The starting design is a 77-residue minibinder that lays two helices against pseudouridine synthase. Every structure and binding effect described here is computed, not measured.

Target sequence: MKELGKTSQKSVANAVASDQVSMIEIDDSAAGQRIDNFLLRVCKGVPKSHIYRILRSGEVRVNKGRVDAQYRLAHGDLVRVPPVRVARADEPAVNAPVPSAHFDILYEDEHLLVIDKPAGVAVHGGSGVAFGVIEQLRAARPQAKFLELVHRLDRETSGVLMLAKKRAALVNLHEQIRENRMDKRYYACVHGEWASDWGRRRAVKEPLHKYLLPDGERRVRVQPDGLPSHTIFNLVDRWPGYALLEAELKTGRTHQIRVHLAHLGLPIVGDAKYGDFALNKALARANAQPGLKRMFLHAYRLKLTHPASGETLQIEAPLPADCRRFVEQLAEMSAQPRESRGQAKQHEPQDNAQDDAKRGQPRNETGTHG

Starting binder sequence: MSEELRKRLKKELGHLAYDTQMANDYKDDIIEDLFKAVKEIESEEKRRKISAKLKELDEIMVKMRQIIREAQKVVAE

This is the structural model for those sequences.
Amino acid sequence: MKELGKTSQKSVANAVASDQVSMIEIDDSAAGQRIDNFLLRVCKGVPKSHIYRILRSGEVRVNKGRVDAQYRLAHGDLVRVPPVRVARADEPAVNAPVPSAHFDILYEDEHLLVIDKPAGVAVHGGSGVAFGVIEQLRAARPQAKFLELVHRLDRETSGVLMLAKKRAALVNLHEQIRENRMDKRYYACVHGEWASDWGRRRAVKEPLHKYLLPDGERRVRVQPDGLPSHTIFNLVDRWPGYALLEAELKTGRTHQIRVHLAHLGLPIVGDAKYGDFALNKALARANAQPGLKRMFLHAYRLKLTHPASGETLQIEAPLPADCRRFVEQLAEMSAQPRESRGQAKQHEPQDNAQDDAKRGQPRNETGTHG
Amino acid sequence: MSEELRKRLKKELGHLAYDTQMANDYKDDIIEDLFKAVKEIESEEKRRKISAKLKELDEIMVKMRQIIREAQKVVAE
């Protein structure tokens, strides 16, 4: 008694439903192929790691038996593929409303999508708490077969964020990152004085270590046995008490730019973890001049090799309007007569270098003569 | 060791390092929210025990990335 039309629903191109078990009979088109490569092909949009997980768990069956990922299919094999969407949500957005996403698109083709991430939005959401960029983009693109983050930005960082629309593009782009073949540039506005004897360029190679505060807050510190980290800072412009820097990111550790700048005694304006908290509060007041209500860190440029064409691709995100306004205000204050500047100087930012035991050296004895 | 073996080890350890980093990043997305939820538990004893386990988990995952980096250094020598 076999009246079920199960074999008629097993066309390989159309048969694998994300929410049901699929039974696939192997014909000559797939015979000889490794089962892991077969599953990657027929389970479109499923991460490579998930495919290997269902093979290891025995959820994939060939002729009712478990197989290794390297098993080569034979003509007539009956492959059982579990639901590739686990009953438990793998993505928080599956079971909850997701806010609409209207991110500015900087570049898009069939292989990759690049957006200008706003400050204050995480790239991933947590389970049941918040929706990040990837969840919002997937909800706005229900027909997308594959969409994955290539890299990350801190929640409070704005700028260029790249996603892959094909697995082959993701694999290629991750390889470029691993081999340091991407050029990543940021703008950061810092509080403090860029020393006149530093020239225009300064490298920081201090290793970084991730840890948690007692309340669960993520922190990072310079630590000799941390992960190797490398940032190059180029002076773009400076004003009394402030500098605009370009950061060249040679590695991409959590909070790297923020911690390296704090280590130099040049905390980023608006940084709530490593910055000058009194200054940040003063700058955030409704009538502040200058005023800024965010961390001034912006991923403005990304240069890479296109994953399909092999041509150089350079993508830029303009400096956000609030950051641009802040820089204009600094320039205006620098042009004012000395007596007007004296009043603004009464709210002078504190030098965070005094909080670092390694930074308690001679620099602090001169920072108050201003 | 042969150049072919070195290339293969670099490739495989590179994949492991990257996958481990992605898992660590996903844990980071959740862990602050978990600590916020733990604060809502009435029992101080349970709050302390769960917080200690979350800290332990975070430290282990950070250490995993470090161990892979150490293996990568040996292959590069």

On the binder's first helix, Tyr18 rests against the target's His174 and Arg178, Asp25 and Asp29 pair with Arg152, Asp28 pairs with Lys210 and Arg218, and Phe35 lies over Leu212. The second helix meets the strand carrying Lys210 and Leu212. Throughout, residues numbered up to 77 are the binder's, and higher numbers are the target's. Each mutant is made from and compared with the working design, the best so far.

## Position 58

Binding is examined for the mutant with alanine in place of Asp58, and the prediction is a loss relative to the starting design. The aspartate, on the second helix, leans on Leu212 and forms a salt bridge with Arg218. Losing that bridge may matter, but the mutant cannot be placed reliably on the target, so its contacts offer no explanation. Asp58 stays.

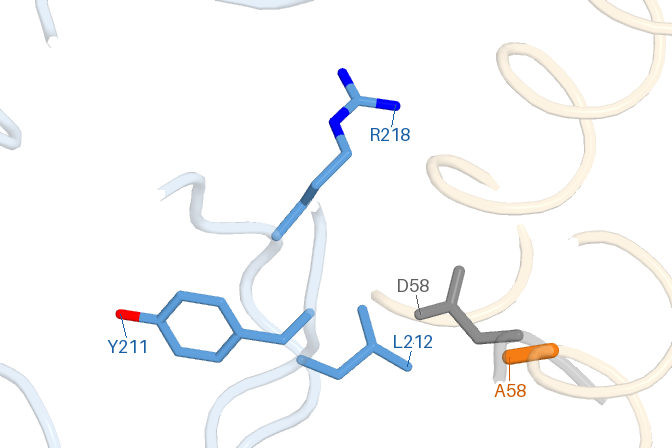
Alanine (new, orange) in place of Asp58 (old, gray), with the target's Tyr211, Leu212 and Arg218 in blue. Each close-up shows one of several predicted models, with close polar atoms joined by dashes; the text follows the consensus of the predictions, so the two can differ.

## Position 69

Once histidine is in place of Arg69, predicted affinity is much higher. The arginine, late in the second helix, only grazes the target's loop residues Leu227 and Pro228, whereas histidine settles against both. A compact ring probably suits this nonpolar patch better than a long, charged chain. This mutant becomes the working design.

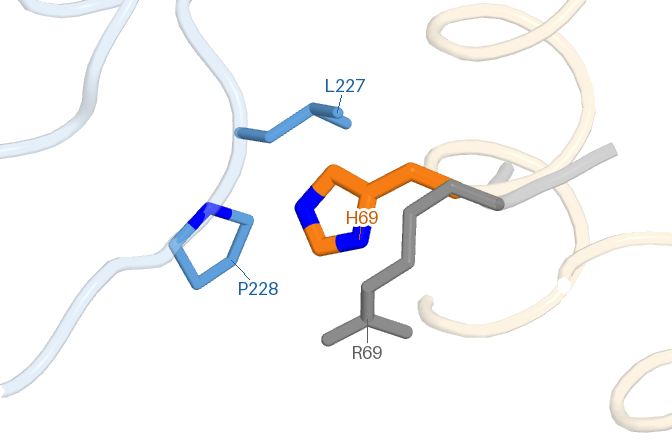
Histidine in place of Arg69, beside the target's Leu227 and Pro228.

## Position 67

With glutamine in place of Ile67, the binder is predicted to grip the target about as well as before. Neither side chain makes lasting contact from this second-helix site, which may explain the indifference. Elsewhere, Met22 comes to rest on His174. The mutation is not kept.

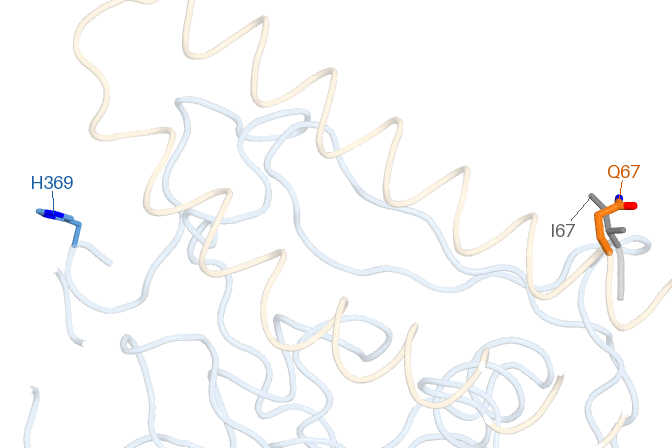
Glutamine in place of Ile67, with the target's His369.

## Position 55

When phenylalanine is put in place of Lys55, computed affinity holds steady. The lysine, on the second helix, just brushes Leu212, while the ring lies across Leu212, Leu213 and Pro214. The extra nonpolar contact brings no evident benefit, and the working design keeps lysine.

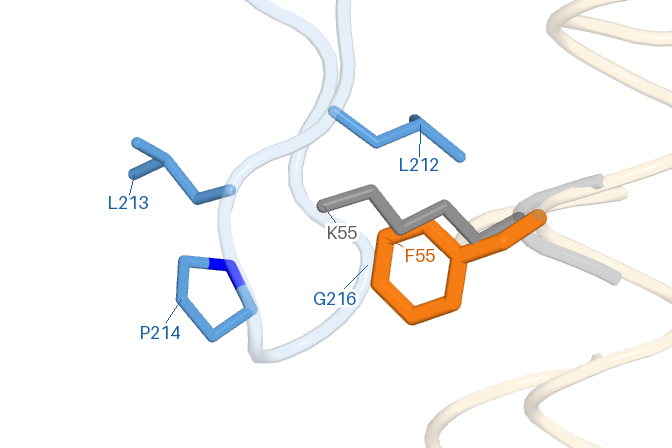
Phenylalanine in place of Lys55, with the target's Leu212, Leu213, Pro214 and Gly216.

## Positions 18 and 26

For the mutant with phenylalanine in place of Tyr18 and arginine in place of Tyr26, the predicted result is a gain in binding over the working design. Both sit on the first helix. Phe18 still nestles against His174, Ile177 and Arg178 but lacks the hydroxyl that hydrogen-bonded to His174. Arg26 keeps the contact with His124 and adds a hydrogen bond to the Gly125 backbone, while Met22 meets His174. This comparison alone cannot divide the credit, and both mutations are carried forward.

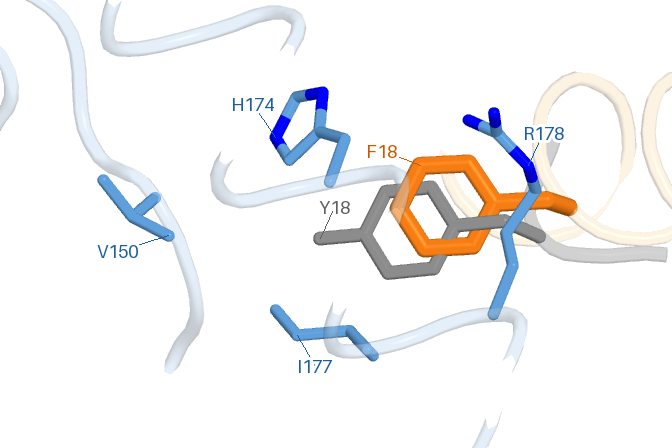
Phenylalanine in place of Tyr18, among the target's Val150, His174, Ile177 and Arg178.

## Position 42

Once arginine is in place of Glu42, affinity is expected to be unchanged. The site is in the loop between the binder's helices, and neither residue engages the target consistently, so the reversed charge probably has little to act on. Glu42 is retained.

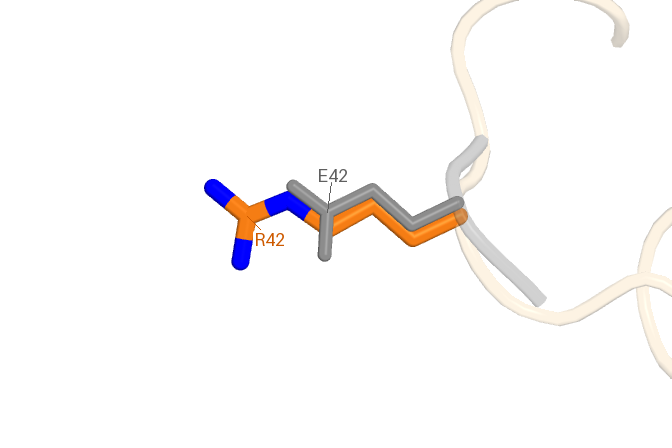
Arginine in place of Glu42, with the old binder laid onto the new pose and no target residue near enough to draw.

## Positions 58 and 66

With leucine in place of Asp58 and tyrosine in place of Gln66, the modelled binder grips the target far worse. Leu58 still touches Leu212 but cannot pair with Arg218. Tyr66, further along the second helix, preserves a hydrogen bond to His209 and spreads over His209, Gly226 and Leu227. The binder shifts, and Glu32 pairs with Arg218. A nonpolar group beside that arginine is a plausible cause, though the bulky tyrosine could also contribute. Neither mutation is kept.

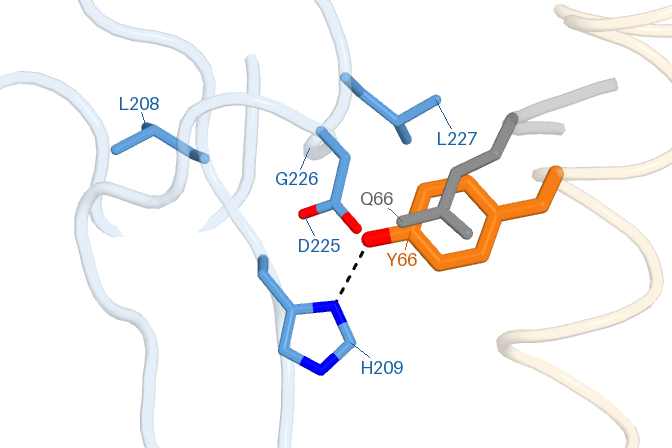
Tyrosine in place of Gln66, with target residues including His209, Gly226 and Leu227.

## Position 65

When glutamate is put in place of Arg65, predicted affinity goes up. Both residues lean on Leu227 from the second helix, but arginine holds a positive charge near the target's Arg253, whereas glutamate forms a salt bridge with it. Turning repulsion into attraction likely helps. Elsewhere, Asp33 gains a hydrogen bond to the Gly126 backbone and His15 loses its bond to Arg178. This mutant is the new working design.

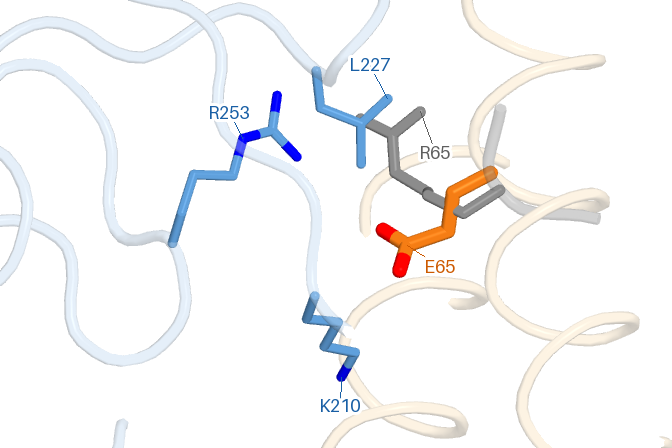
Glutamate in place of Arg65, near the target's Lys210, Leu227 and Arg253.

## Positions 58 and 65

For the mutant with serine in place of Asp58 and aspartate in place of Glu65, computed binding is on a par with the working design. Contact with Leu212 and Leu227 survives, but these positions lose their salt bridges to Arg218 and Arg253. Lys27 no longer sits near the like charges of Lys210 and Arg218, which may compensate. Neither bridge seems indispensable, so removing Arg65 may account for much of the earlier gain. The working design is unchanged.

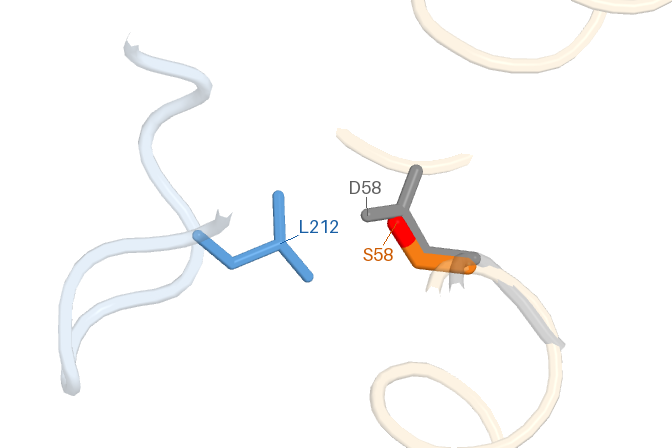
Serine in place of Asp58 beside the target's Leu212, with the old binder laid onto the new pose.

## Positions 24 and 25

Once glutamate is in place of Asn24 and tryptophan in place of Asp25, predicted affinity is far lower. Midway along the first helix, Glu24 forms a salt bridge with Lys210, which asparagine scarcely reached. Trp25 lies against Leu149, His151 and Arg152, giving up the aspartate's salt bridge to Lys210 and hydrogen bond to Thr254. Gln21 also loses its bond to Arg253. A large ring probably disrupts this polar network, although the mutations are not tested separately. Both are dropped.

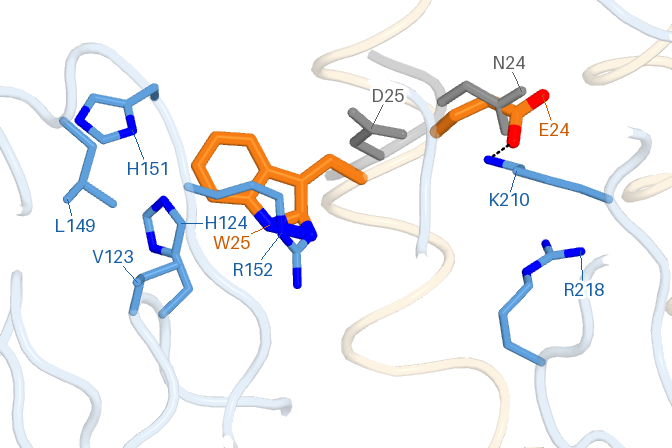
Tryptophan in place of Asp25 and glutamate in place of Asn24, with target residues including Leu149, His151, Arg152 and Lys210.

## Positions 28 and 58

With alanine in place of Asp28 and valine in place of Asp58, the binder's predicted grip is much weaker. The new residues touch Arg218 and Leu212, respectively, but the salt bridges from Asp28 to Lys210 and from both aspartates to Arg218 vanish. The binder repositions, with Asp29 pairing with Arg218 and Glu65 with Lys210. These substitutes apparently cannot make up for stripping acids from opposite a basic patch. Both aspartates stay.

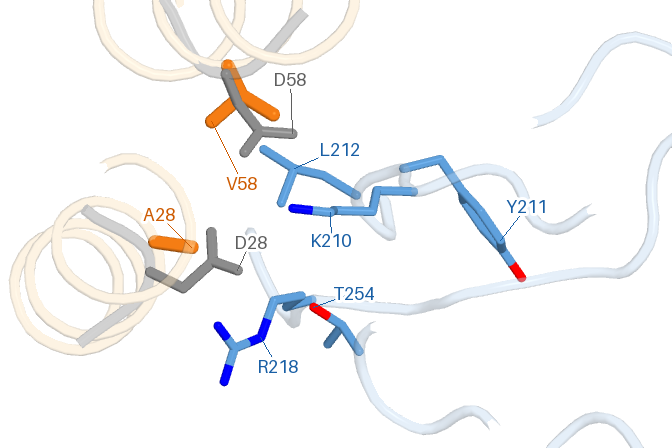
Alanine in place of Asp28 and valine in place of Asp58, with target residues including Lys210, Leu212 and Arg218.

## Position 24

When tryptophan is put in place of Asn24, modelled affinity goes down sharply. Either residue makes only glancing contact with Lys210, so local contacts do not explain the drop. Changes appear along the first helix, with Met22 leaving His174 and Asp33 meeting Ser127, suggesting that the bulk is felt indirectly. Asn24 remains.

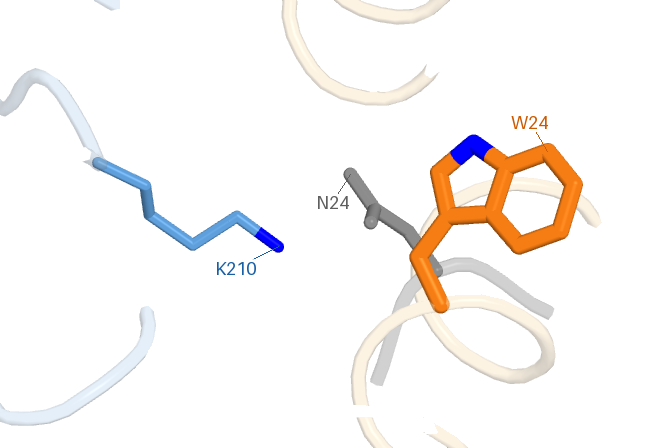
Tryptophan in place of Asn24, beside the target's Lys210.

## Position 18

Binding is examined with tyrosine back in place of Phe18, and the prediction is a loss relative to the working design. The ring keeps its contacts with His174, Ile177 and Arg178 and adds hydrogen bonds to His174 and the Val150 backbone. These may not repay the cost of taking a hydroxyl out of water, and bonds elsewhere rearrange, including the loss of Gln21's to Arg253. This single mutation supports a benefit from phenylalanine itself, which is kept.

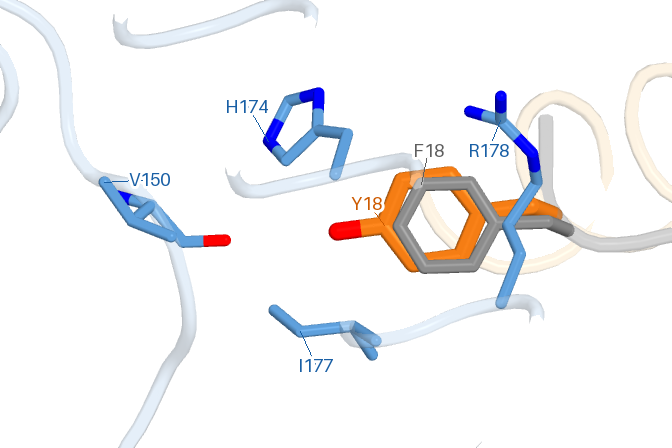
Tyrosine in place of Phe18, among the target's Val150, His174, Ile177 and Arg178.

## Positions 15 and 21

Once glutamine is in place of His15 and tryptophan in place of Gln21, affinity is expected to be lower. On the first helix, Gln15 hydrogen-bonds to Arg178, where histidine simply rested. Trp21 only skims Gly252, forfeiting glutamine's hydrogen bonds to that residue's backbone and to Arg253, and Asp25 loses its bridge to Lys210. The tryptophan seems the likelier cause but is not tested alone. Neither mutation is adopted.

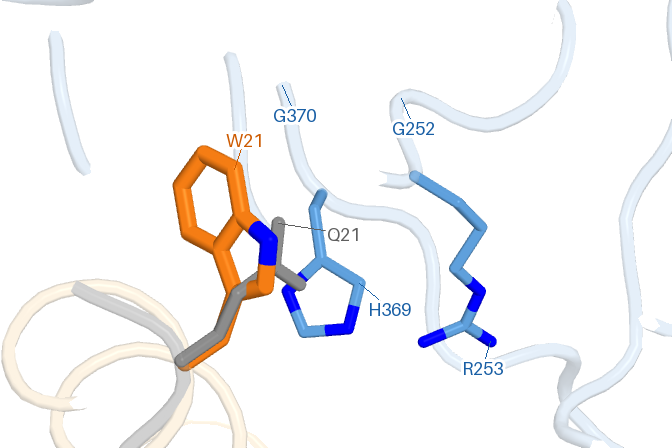
Tryptophan in place of Gln21, with target residues including Gly252 and Arg253.

## Position 15

With alanine in place of His15, the binder is predicted to hold the target about equally well. Most of the contact with Arg178 disappears and the binder shifts, so the histidine probably contributes little. The working design keeps His15.

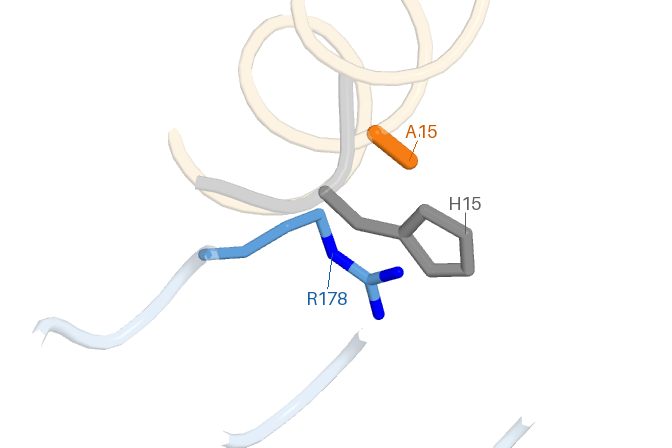
Alanine in place of His15, next to the target's Arg178.

## The best design and what the target favors

The best design of the series is predicted to bind far better than the start. It carries phenylalanine in place of Tyr18, arginine in place of Tyr26, glutamate in place of Arg65 and histidine in place of Arg69, and its interface is modelled with confidence.

Final binder sequence: MSEELRKRLKKELGHLAFDTQMANDRKDDIIEDLFKAVKEIESEEKRRKISAKLKELDEIMVKMEQIIHEAQKVVAE

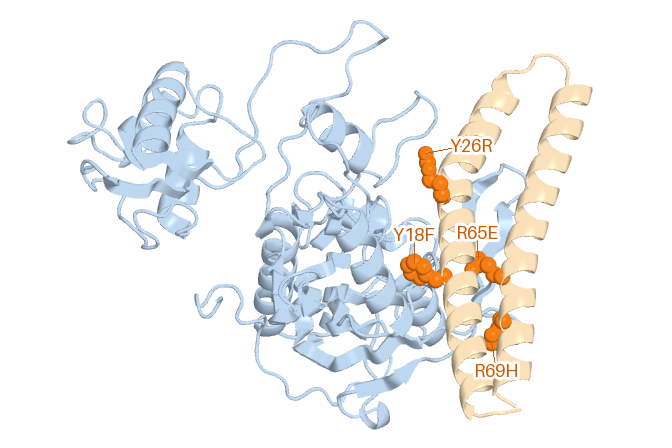
The whole final complex, with the target pale blue, the binder pale orange and side chains that differ from the start as orange spheres.

The predictions favor an acidic binder face opposite the target's basic residues: Asp25, Asp28, Asp29 and Asp58 meet Arg152, Lys210 and Arg218, and an acid is preferred to arginine at position 65, beside Arg253. Around this core they favor rings, with phenylalanine over tyrosine at 18, against the helix bearing His174 and Ile177, and histidine over arginine at 69, against Leu227 and Pro228. Gln21 and Gln66 supply hydrogen bonds, and Arg26 and Phe35 supply packing, though their individual contributions are untested.

The predictions argue against tryptophan at 24 and, on the evidence of paired mutations, at 21 and 25. They also favor keeping position 58 polar: the serine-containing mutant holds level, while those with alanine, valine or leucine all lose ground, the latter two alongside another mutation. The substitutions tried singly at 15, 42, 55 and 67 make little predicted difference.